Student: The target is a SPOR domain-containing protein from the Bacteroidota/Chlorobiota group: MYTVQVGAFGRAPNALGVQRLVKKHFGTLPVFNNFQAEDKLYRVSIGKFETRKEASALRRRLLRSDSTSYAQCWVTYIKR

The starting nanobody, numbered sequentially along its chain, is: EVQLVESGGGLVQAGGSLRLSCVASGIILSLSAMAWYRQPPGNERDWVATIWAQFTDYADSVKGRFTVSRDNAKNTLYLQMNSLEPEDTATYYCWDIKRKIWGQGTLVTVSS

Predicted structure:
């Protein structure tokens, strides 16, 4: 699936805070918080899409809503 | 090709300060989520600090003493380390969170 990565945090409470904020503003979309053992970061992402095009559209929507907070977000693929 | 090169490490007495640099090539650092890690001798690599857009975050052990920042004109990430303690002795690495690329590291030794 394709998703939009919106944060990565070393501390769980900071990741949870961003997860809640994004869910509040974009509540119809799934929000994921996944711990990655390689770098020990909690990675927060929004959306579950079949295509990169759909995820890119969400990324543009995020940038329009708050270009400072989402300036460094990116589309990524999870699972094959 | 993307490369990250750390520098600024060395021997410093406890209570001292150092500023570490991570120079990036092949990426635009102002558009990249970045982090600092450290690996004490004989131990795992541990998270130190993250800079993502306007957000910064620090491990409890360094909060208040270390500051992460960047200079976009120089494509460089910094770690300002103040009030250094012997427990801060480690090889310090920068990390590109998106691309999962490590630098080669810079050794910091803090003597009592």
């Amino acid at each position: 699936m394709y998703t939009v990565q919106v944060g990565a945090f070393g501390r769980a409470p900071n990741a949870l805070g961003v997860q809640r904020l994004v869910k509040k503003h974009f509540g119809t979309l799934p929000v994921f918080n996944n711990f990655q053992a390689e770098d020990k970061l909690y990675r927060v992402s929004i959306g579950k899409f079949e295509t990169r095009k759909e995820a890119s559209a969400l990324r543009r929507r995020l940038l329009r809503s708050d270009s400072t907070s989402y300036a460094q977000c990116w589309v990524t693929y999870i699972k094959r | 090709e993307v490369q990250l090169v750390e520098s600024g490490g060395g021997l410093v007495q406890a209570g001292g300060s150092l500023r570490l640099s991570c120079v990036a090539s092949g990426i635009i650092l102002s558009l990249s989520a970045m982090a600092w890690y450290r690996q004490p001798p004989g131990n795992e690599r541990d998270w130190v600090a993250t800079i993502w857009a306007q957000f910064t975050d620090y491990a409890d052990s360094v909060k208040g003493r270390f500051t992460v920042s960047r200079d976009n004109a120089k494509n460089t990430l910094y770690l300002q380390m103040n009030s250094l303690e012997p427990e801060d002795t480690a090889t310090y690495y920068c990390w590109d969170i998106k691309r999962k690329i490590w630098g080669q590291g810079t050794l910091v030794t803090v003597s009592s």

Tutor: The structures and effects on binding are computed, so they are plausible guesses rather than measurements.

Student: Does the F55G, D57N, K98L variant outperform the starting nanobody?

Tutor: No, it is predicted to bind far worse, so the start remains the parent sequence. Originally, binder Phe55 rests against target Phe9 and Asn14, binder Asp57 hydrogen-bonds to that asparagine, and binder Lys98 lies against target Trp74. The variant cannot be placed reliably, and no single change can be blamed.

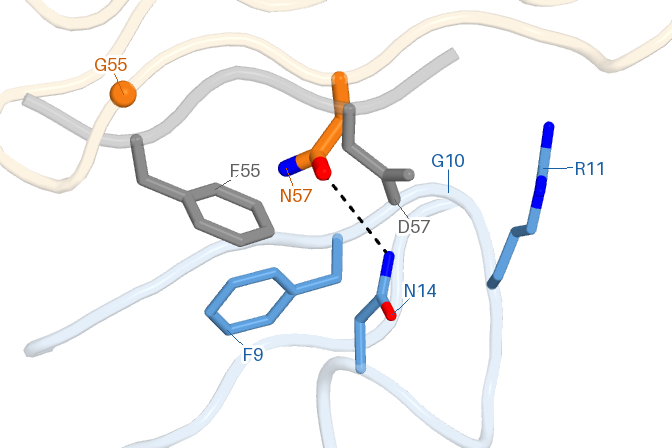
D57N and F55G near target Phe9, Arg11 and Asn14, with old side chains gray, new ones orange and target residues blue. Dashes in these pictures mark polar contacts in a single prediction; only those that persist from model to model count as bonds in the text.

Student: Gain, loss or no change from L31A, Y58D and K98R?

Tutor: A predicted gain, and this becomes the parent sequence. Binder Arg98 keeps the contact with target Trp74, whose ring may suit its flat guanidinium group, while Ala31 and Asp58 only graze the target. Binder Asp57 gains contact with target Phe9 and a hydrogen bond to the Gly10 backbone, so the benefit could be indirect.

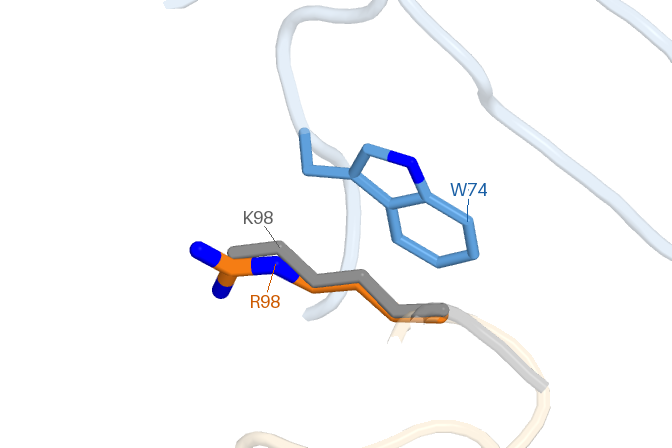
K98R beside target Trp74.

Student: Do D57W and I97Q reduce the binder's hold?

Tutor: Yes, the predicted hold is greatly reduced. Binder Asp57 hydrogen-bonds to the target's Gly10 and Arg11 backbone, and binder Ile97 sits against target Ala8 and Leu41. No dependable arrangement emerges for the variant, but a bulky ring in the polar site and an amide in the greasy one both look mismatched.

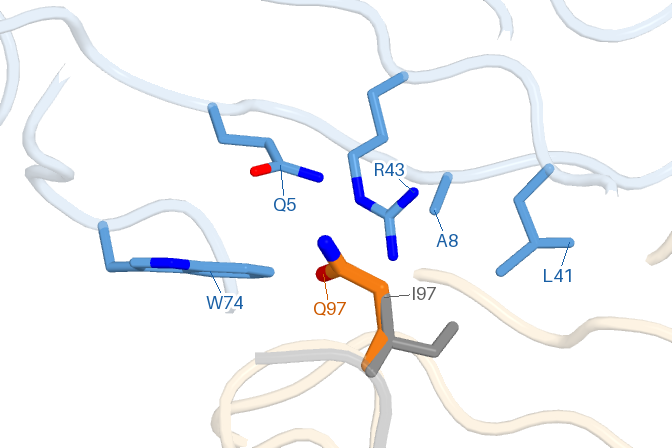
I97Q near target Ala8, Leu41 and Arg43.

Student: Does the W52H, D58Q variant outperform the parent sequence?

Tutor: No, it is predicted to underperform. Binder Trp52 spans target Gln5 through Ala8, reaches Trp74 and hydrogen-bonds to the Val6 backbone. Histidine manages only target Gly7 and a bond to the Ala8 backbone, so lost coverage is a likely cost. Binder Gln58 adds a backbone bond to target Arg11, but neighbouring Asp57 loses its bonds to the target backbone.

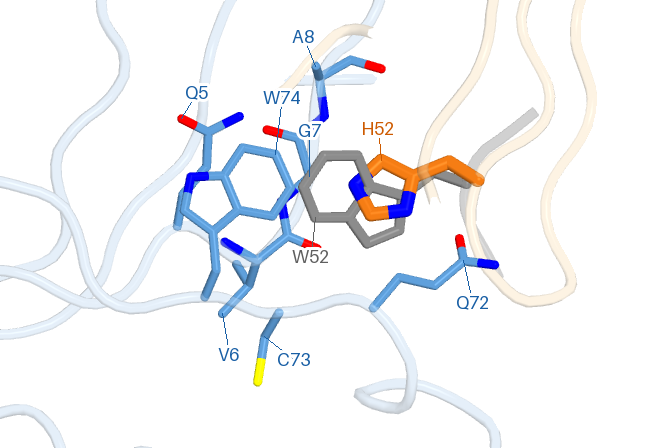
W52H near target Val6, Gly7, Ala8 and Trp74.

Student: Gain, loss or no change from M34L, A53G and D57S?

Tutor: A predicted loss. Binder Ser57 merely brushes target Asn14, apparently too short to replace aspartate's hydrogen bonds. Binder Gly53 gives up alanine's contact with target Ser69 and its backbone bond to target Gln72. Binder position 34 has no lasting contact with either side chain.

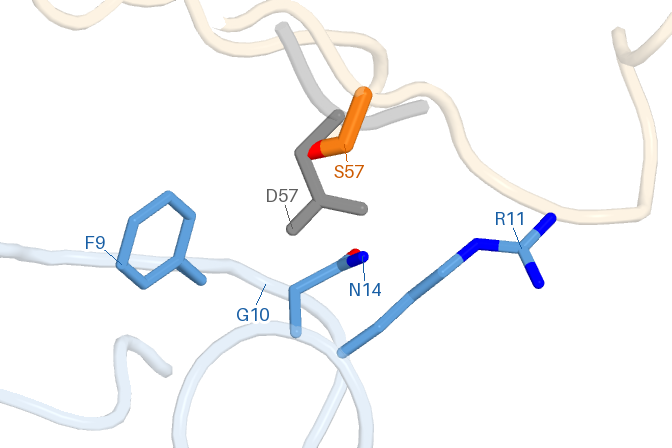
D57S near target Gly10, Arg11 and Asn14.

Student: Do D58N and R98L loosen the hold?

Tutor: Yes, the modelled hold is much weaker. Binder Leu98 still meets target Trp74, and binder Asn58 gains a backbone bond to target Arg11, so the local contacts hardly explain it. The cost may be indirect, since binder Trp52 parts from target Trp74 and binder Asp57 from target Phe9.

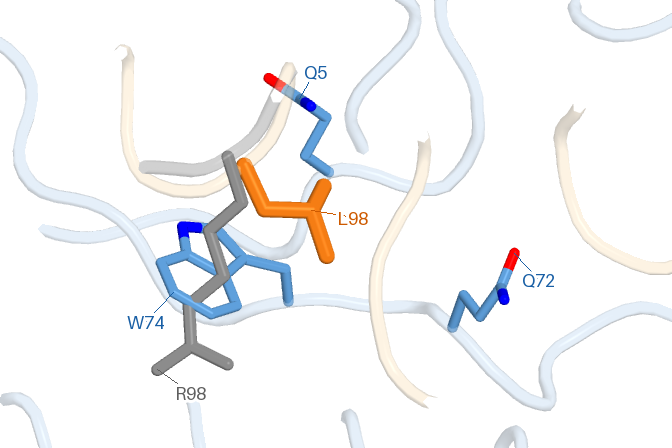
R98L near target Gln5, Gln72 and Trp74.

Student: Does the T50F, D57E, D58S variant bind better than the parent sequence?

Tutor: No, it is predicted to bind far worse. Binder Phe50 reaches target Phe9, and binder Glu57 forms a salt bridge with target Arg11. However, binder Trp52 loses its bond to target Val6, and binder Trp47 leaves target Leu41. The larger side chains may win their contacts by disturbing the surrounding fit.

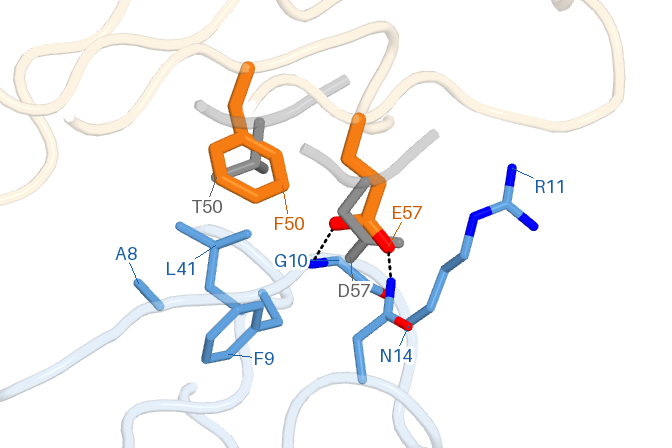
D57E and T50F near target Phe9, Arg11 and Leu41.

Student: Gain, loss or no change from W52T, R98M and K100W?

Tutor: A large predicted loss, and the binder shifts on the target. Its Thr52 only skims target Gln72, where tryptophan covers a stretch of strand. Binder Trp100 lies against target Gln36, Glu38 and Arg43 but cannot keep lysine's salt bridge to Glu38. Binder Met98 retains target Trp74, so the other two changes are likelier causes.

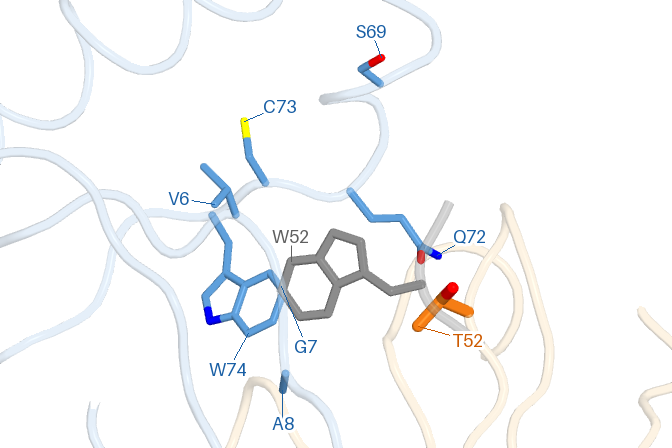
W52T near target Val6, Gly7, Gln72 and Trp74.

Student: Do S30Y, Q54F and D57K reduce the hold?

Tutor: Yes, the expected hold drops sharply. Binder Lys57 touches target Phe9 and Asn14 but makes none of aspartate's hydrogen bonds, and its positive charge probably sits poorly near target Arg11. Binder Phe54 trades a hydrogen bond to target Ser69 for contact with Thr68, while binder Tyr30 keeps its backbone bond to target Gln72.

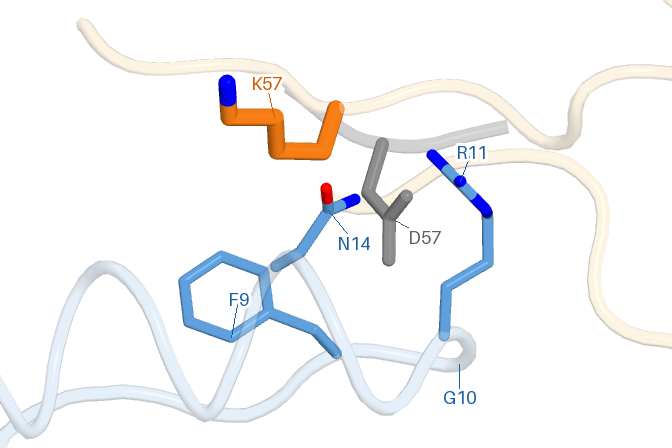
D57K near target Phe9, Arg11 and Asn14.

Student: Does the S32G, D58G, I97H variant outperform the parent sequence?

Tutor: No, its predicted binding is far poorer, and its placement is too uncertain to show contacts. In the parent sequence, binder Ser32 bonds through its backbone to target Gln72, and binder Ile97 covers target Ala8 and Leu41. The glycines may slacken the loops, and polar histidine may fit that hydrophobic patch badly.

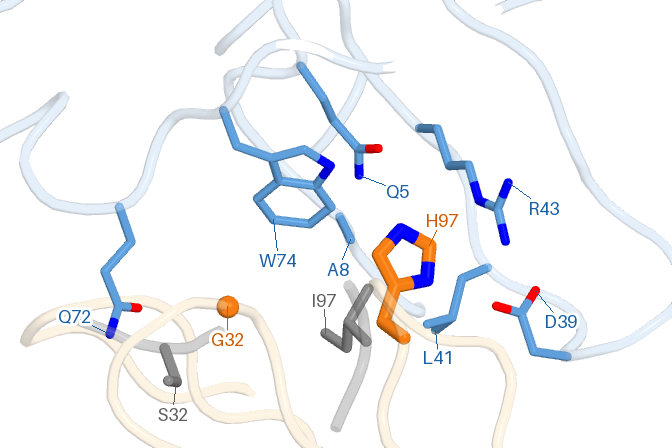
I97H and S32G near target Ala8, Leu41 and Gln72.

Student: Gain, loss or no change from A53L and I97V?

Tutor: A loss in predicted binding. Binder Val97 keeps target Leu41 and the backbone bond to Arg43 but, being one carbon smaller, no longer reaches Ala8. Binder Leu53 adds packing against target Gln72, while neighbouring Gln54 loses its bond to target Ser69. Either change could be responsible.

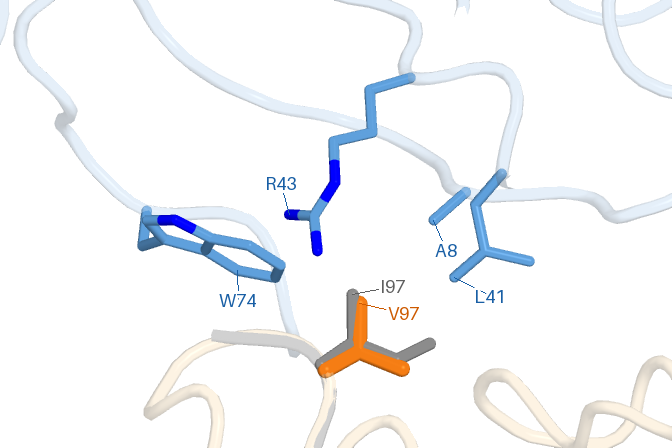
I97V near target Ala8, Leu41 and Arg43.

Student: Do S30W, A33F and D58N weaken the hold?

Tutor: Yes, the computed hold is far weaker. Binder Trp30 and Asn58 make backbone bonds to target Gln72 and Arg11, respectively. Binder Phe33 presses against target Gly7 and Trp74, while binder Trp52 loses target Gln5, Ala8 and Trp74. This suggests that the phenyl ring competes for space that alanine leaves to Trp52.

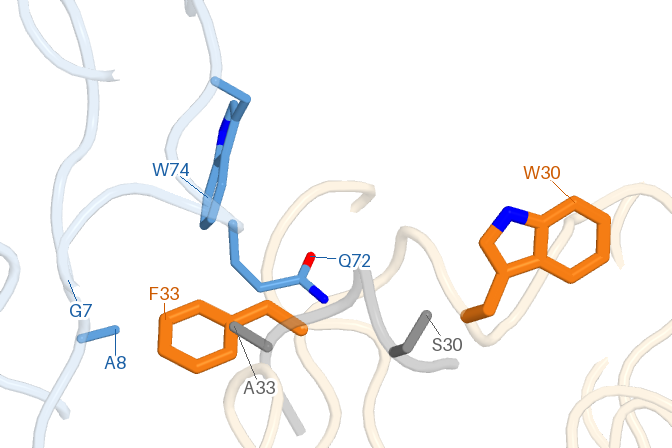
A33F and S30W near target Gly7, Gln72 and Trp74.

Student: Does the M34L, K100R variant outperform the parent sequence?

Tutor: Yes, it is predicted to bind better, and both changes carry forward. Binder Arg100 keeps the salt bridge to target Glu38, though lysine's bond to target Gln36 goes. Elsewhere, binder Ala33, Trp52 and Trp95 gain contact with target Trp74, Phe9 and Glu38, respectively. Binder Leu34 has no steady contact but might adjust the loop from within, so the credit cannot be divided.

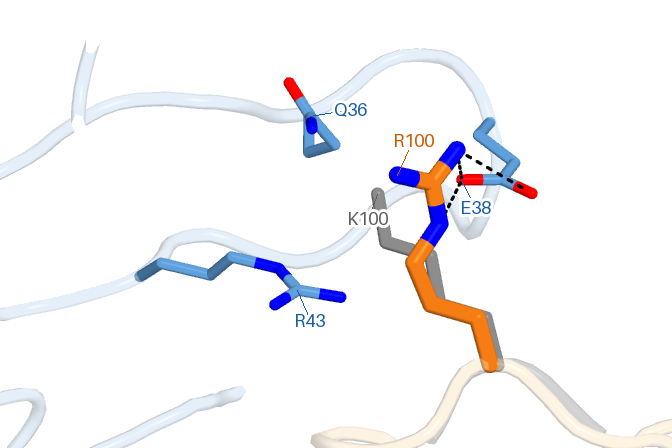
K100R near target Gln36, Glu38 and Arg43.

Student: Gain, loss or no change from A53G, D57S and A59S?

Tutor: A predicted loss. Binder Ser57 forfeits aspartate's hydrogen bonds and its salt bridge with target Arg11, and binder Gly53 again lets go of target Ser69 and the bond to Gln72. Binder position 59 stays peripheral. A53G and D57S also appear together in an earlier loss, so their effects remain entangled.

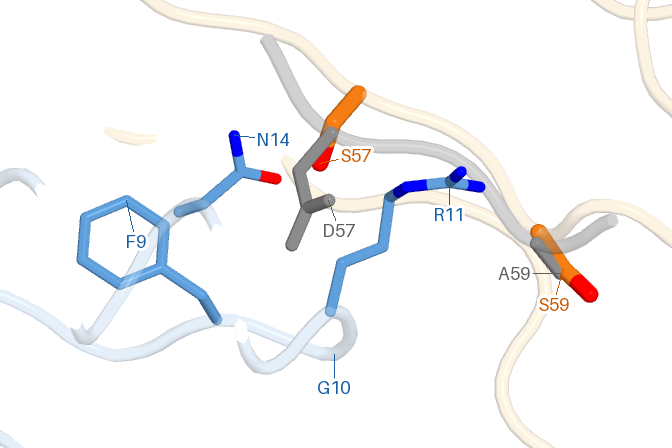
D57S and A59S near target Gly10, Arg11 and Asn14.

Student: Do D57S, I97V and R98I reduce the hold?

Tutor: Yes, the predicted hold falls steeply. Binder Ser57 makes no lasting contact, and binder Val97 loses target Ala8 and Trp74, although binder Ile98 still touches that tryptophan. Binder Trp52 also loses its bond to target Val6. Weakening polar and hydrophobic contacts together may account for the size of the drop.

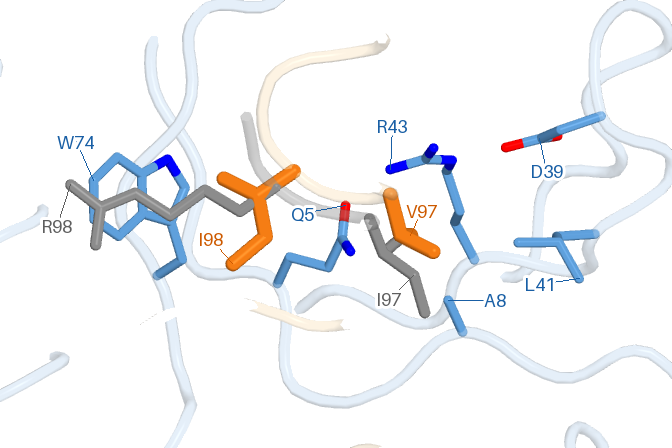
I97V and R98I near target Ala8, Leu41 and Trp74.

Student: Does the S32L, F55S, A59S variant outperform the parent sequence?

Tutor: Yes, it is predicted to outperform and becomes the parent sequence. Binder Ser55 settles against target Phe9, which phenylalanine only grazes. Binder Leu32 makes a backbone bond to target Gln72, and neighbouring Ala31 now meets target Ala71 and Gln72. Binder Ser59 remains marginal. The loops may seat more closely, offsetting the lost bond between binder Asp57 and target Asn14.

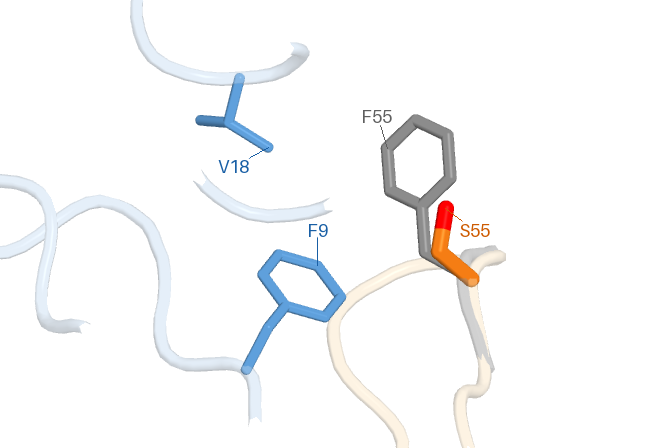
F55S near target Phe9 and Val18.

Student: Gain, loss or no change from T56Y and W95K?

Tutor: A large predicted loss. Binder Trp95 lies against target Glu38 and Asp39 and hydrogen-bonds to the latter. Lysine forms a salt bridge with that aspartate but lacks the broad ring and brings positive charge near target Arg43, probably a poor exchange. Binder Tyr56, like threonine, scarcely reaches target Asn14.

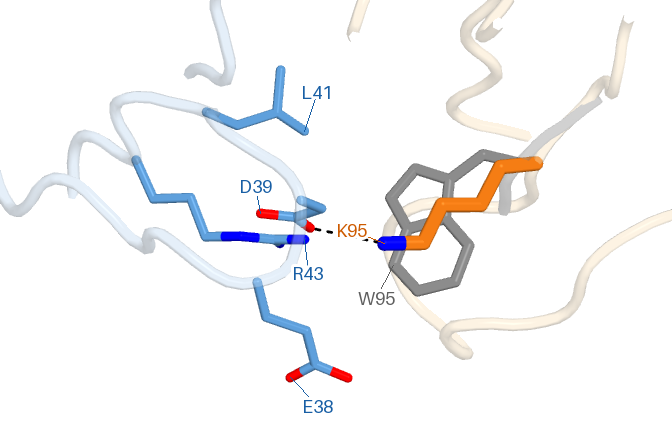
W95K near target Glu38, Asp39 and Arg43.

Student: Do L32I, S55G and W95Y loosen the hold?

Tutor: Yes, the modelled hold is much looser. Binder Tyr95 keeps the hydrogen bond to target Asp39 but misses Glu38, and binder Gly55 loses target Phe9. Binder Ile32 retains its backbone bond, yet its neighbours Ala31 and Ala33 lose their packing. Several modest losses may add up.

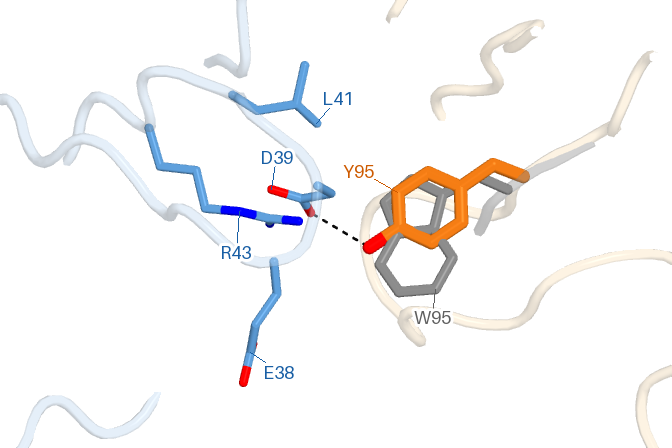
W95Y near target Glu38, Asp39 and Arg43.

Student: Which design is best overall?

Tutor: The one carrying L31A, S32L, M34L, F55S, Y58D, A59S, K98R and K100R, predicted to bind far better than the start: EVQLVESGGGLVQAGGSLRLSCVASGIILSALALAWYRQPPGNERDWVATIWAQSTDDSDSVKGRFTVSRDNAKNTLYLQMNSLEPEDTATYYCWDIRRRIWGQGTLVTVSS

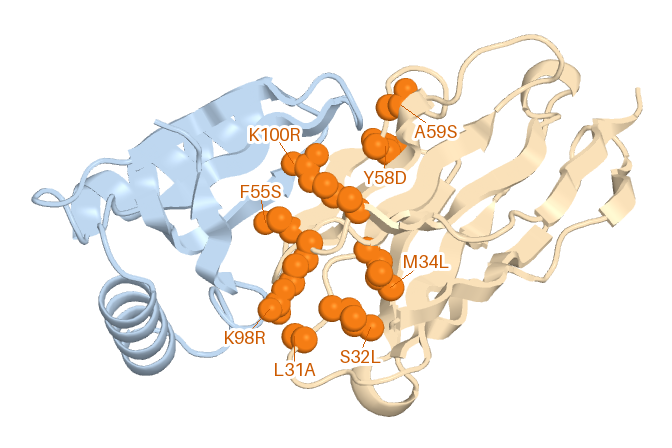
The final complex, with the target pale blue, the binder pale orange and side chains that differ from the start as orange spheres.

Student: What does this target want from a binder?

Tutor: Since the changes come in groups, each preference is an inference. The predictions favor binder Trp52 across the target strand from Val6 to Phe9, and a short, acidic Asp57 against the target's Gly10 and Arg11 backbone. They favor hydrophobic Ile97 on target Ala8 and Leu41, and the broad ring of Trp95 over target Glu38 and Asp39. Arginine appears to suit binder positions 98 and 100, facing target Trp74 and Glu38. The binder's framework adds salt bridges that no variant tests, from Glu44 and Asp46 to target Lys40 and from Asp60 to target Arg11.

In the binder, the predictions argue against shrinking Trp52 or Trp95, crowding Trp52 with a ring at position 33, replacing Asp57, or making position 97 smaller or polar. They also disfavor every variant that adds glycine to these loops, and a new salt bridge that comes at the expense of existing packing.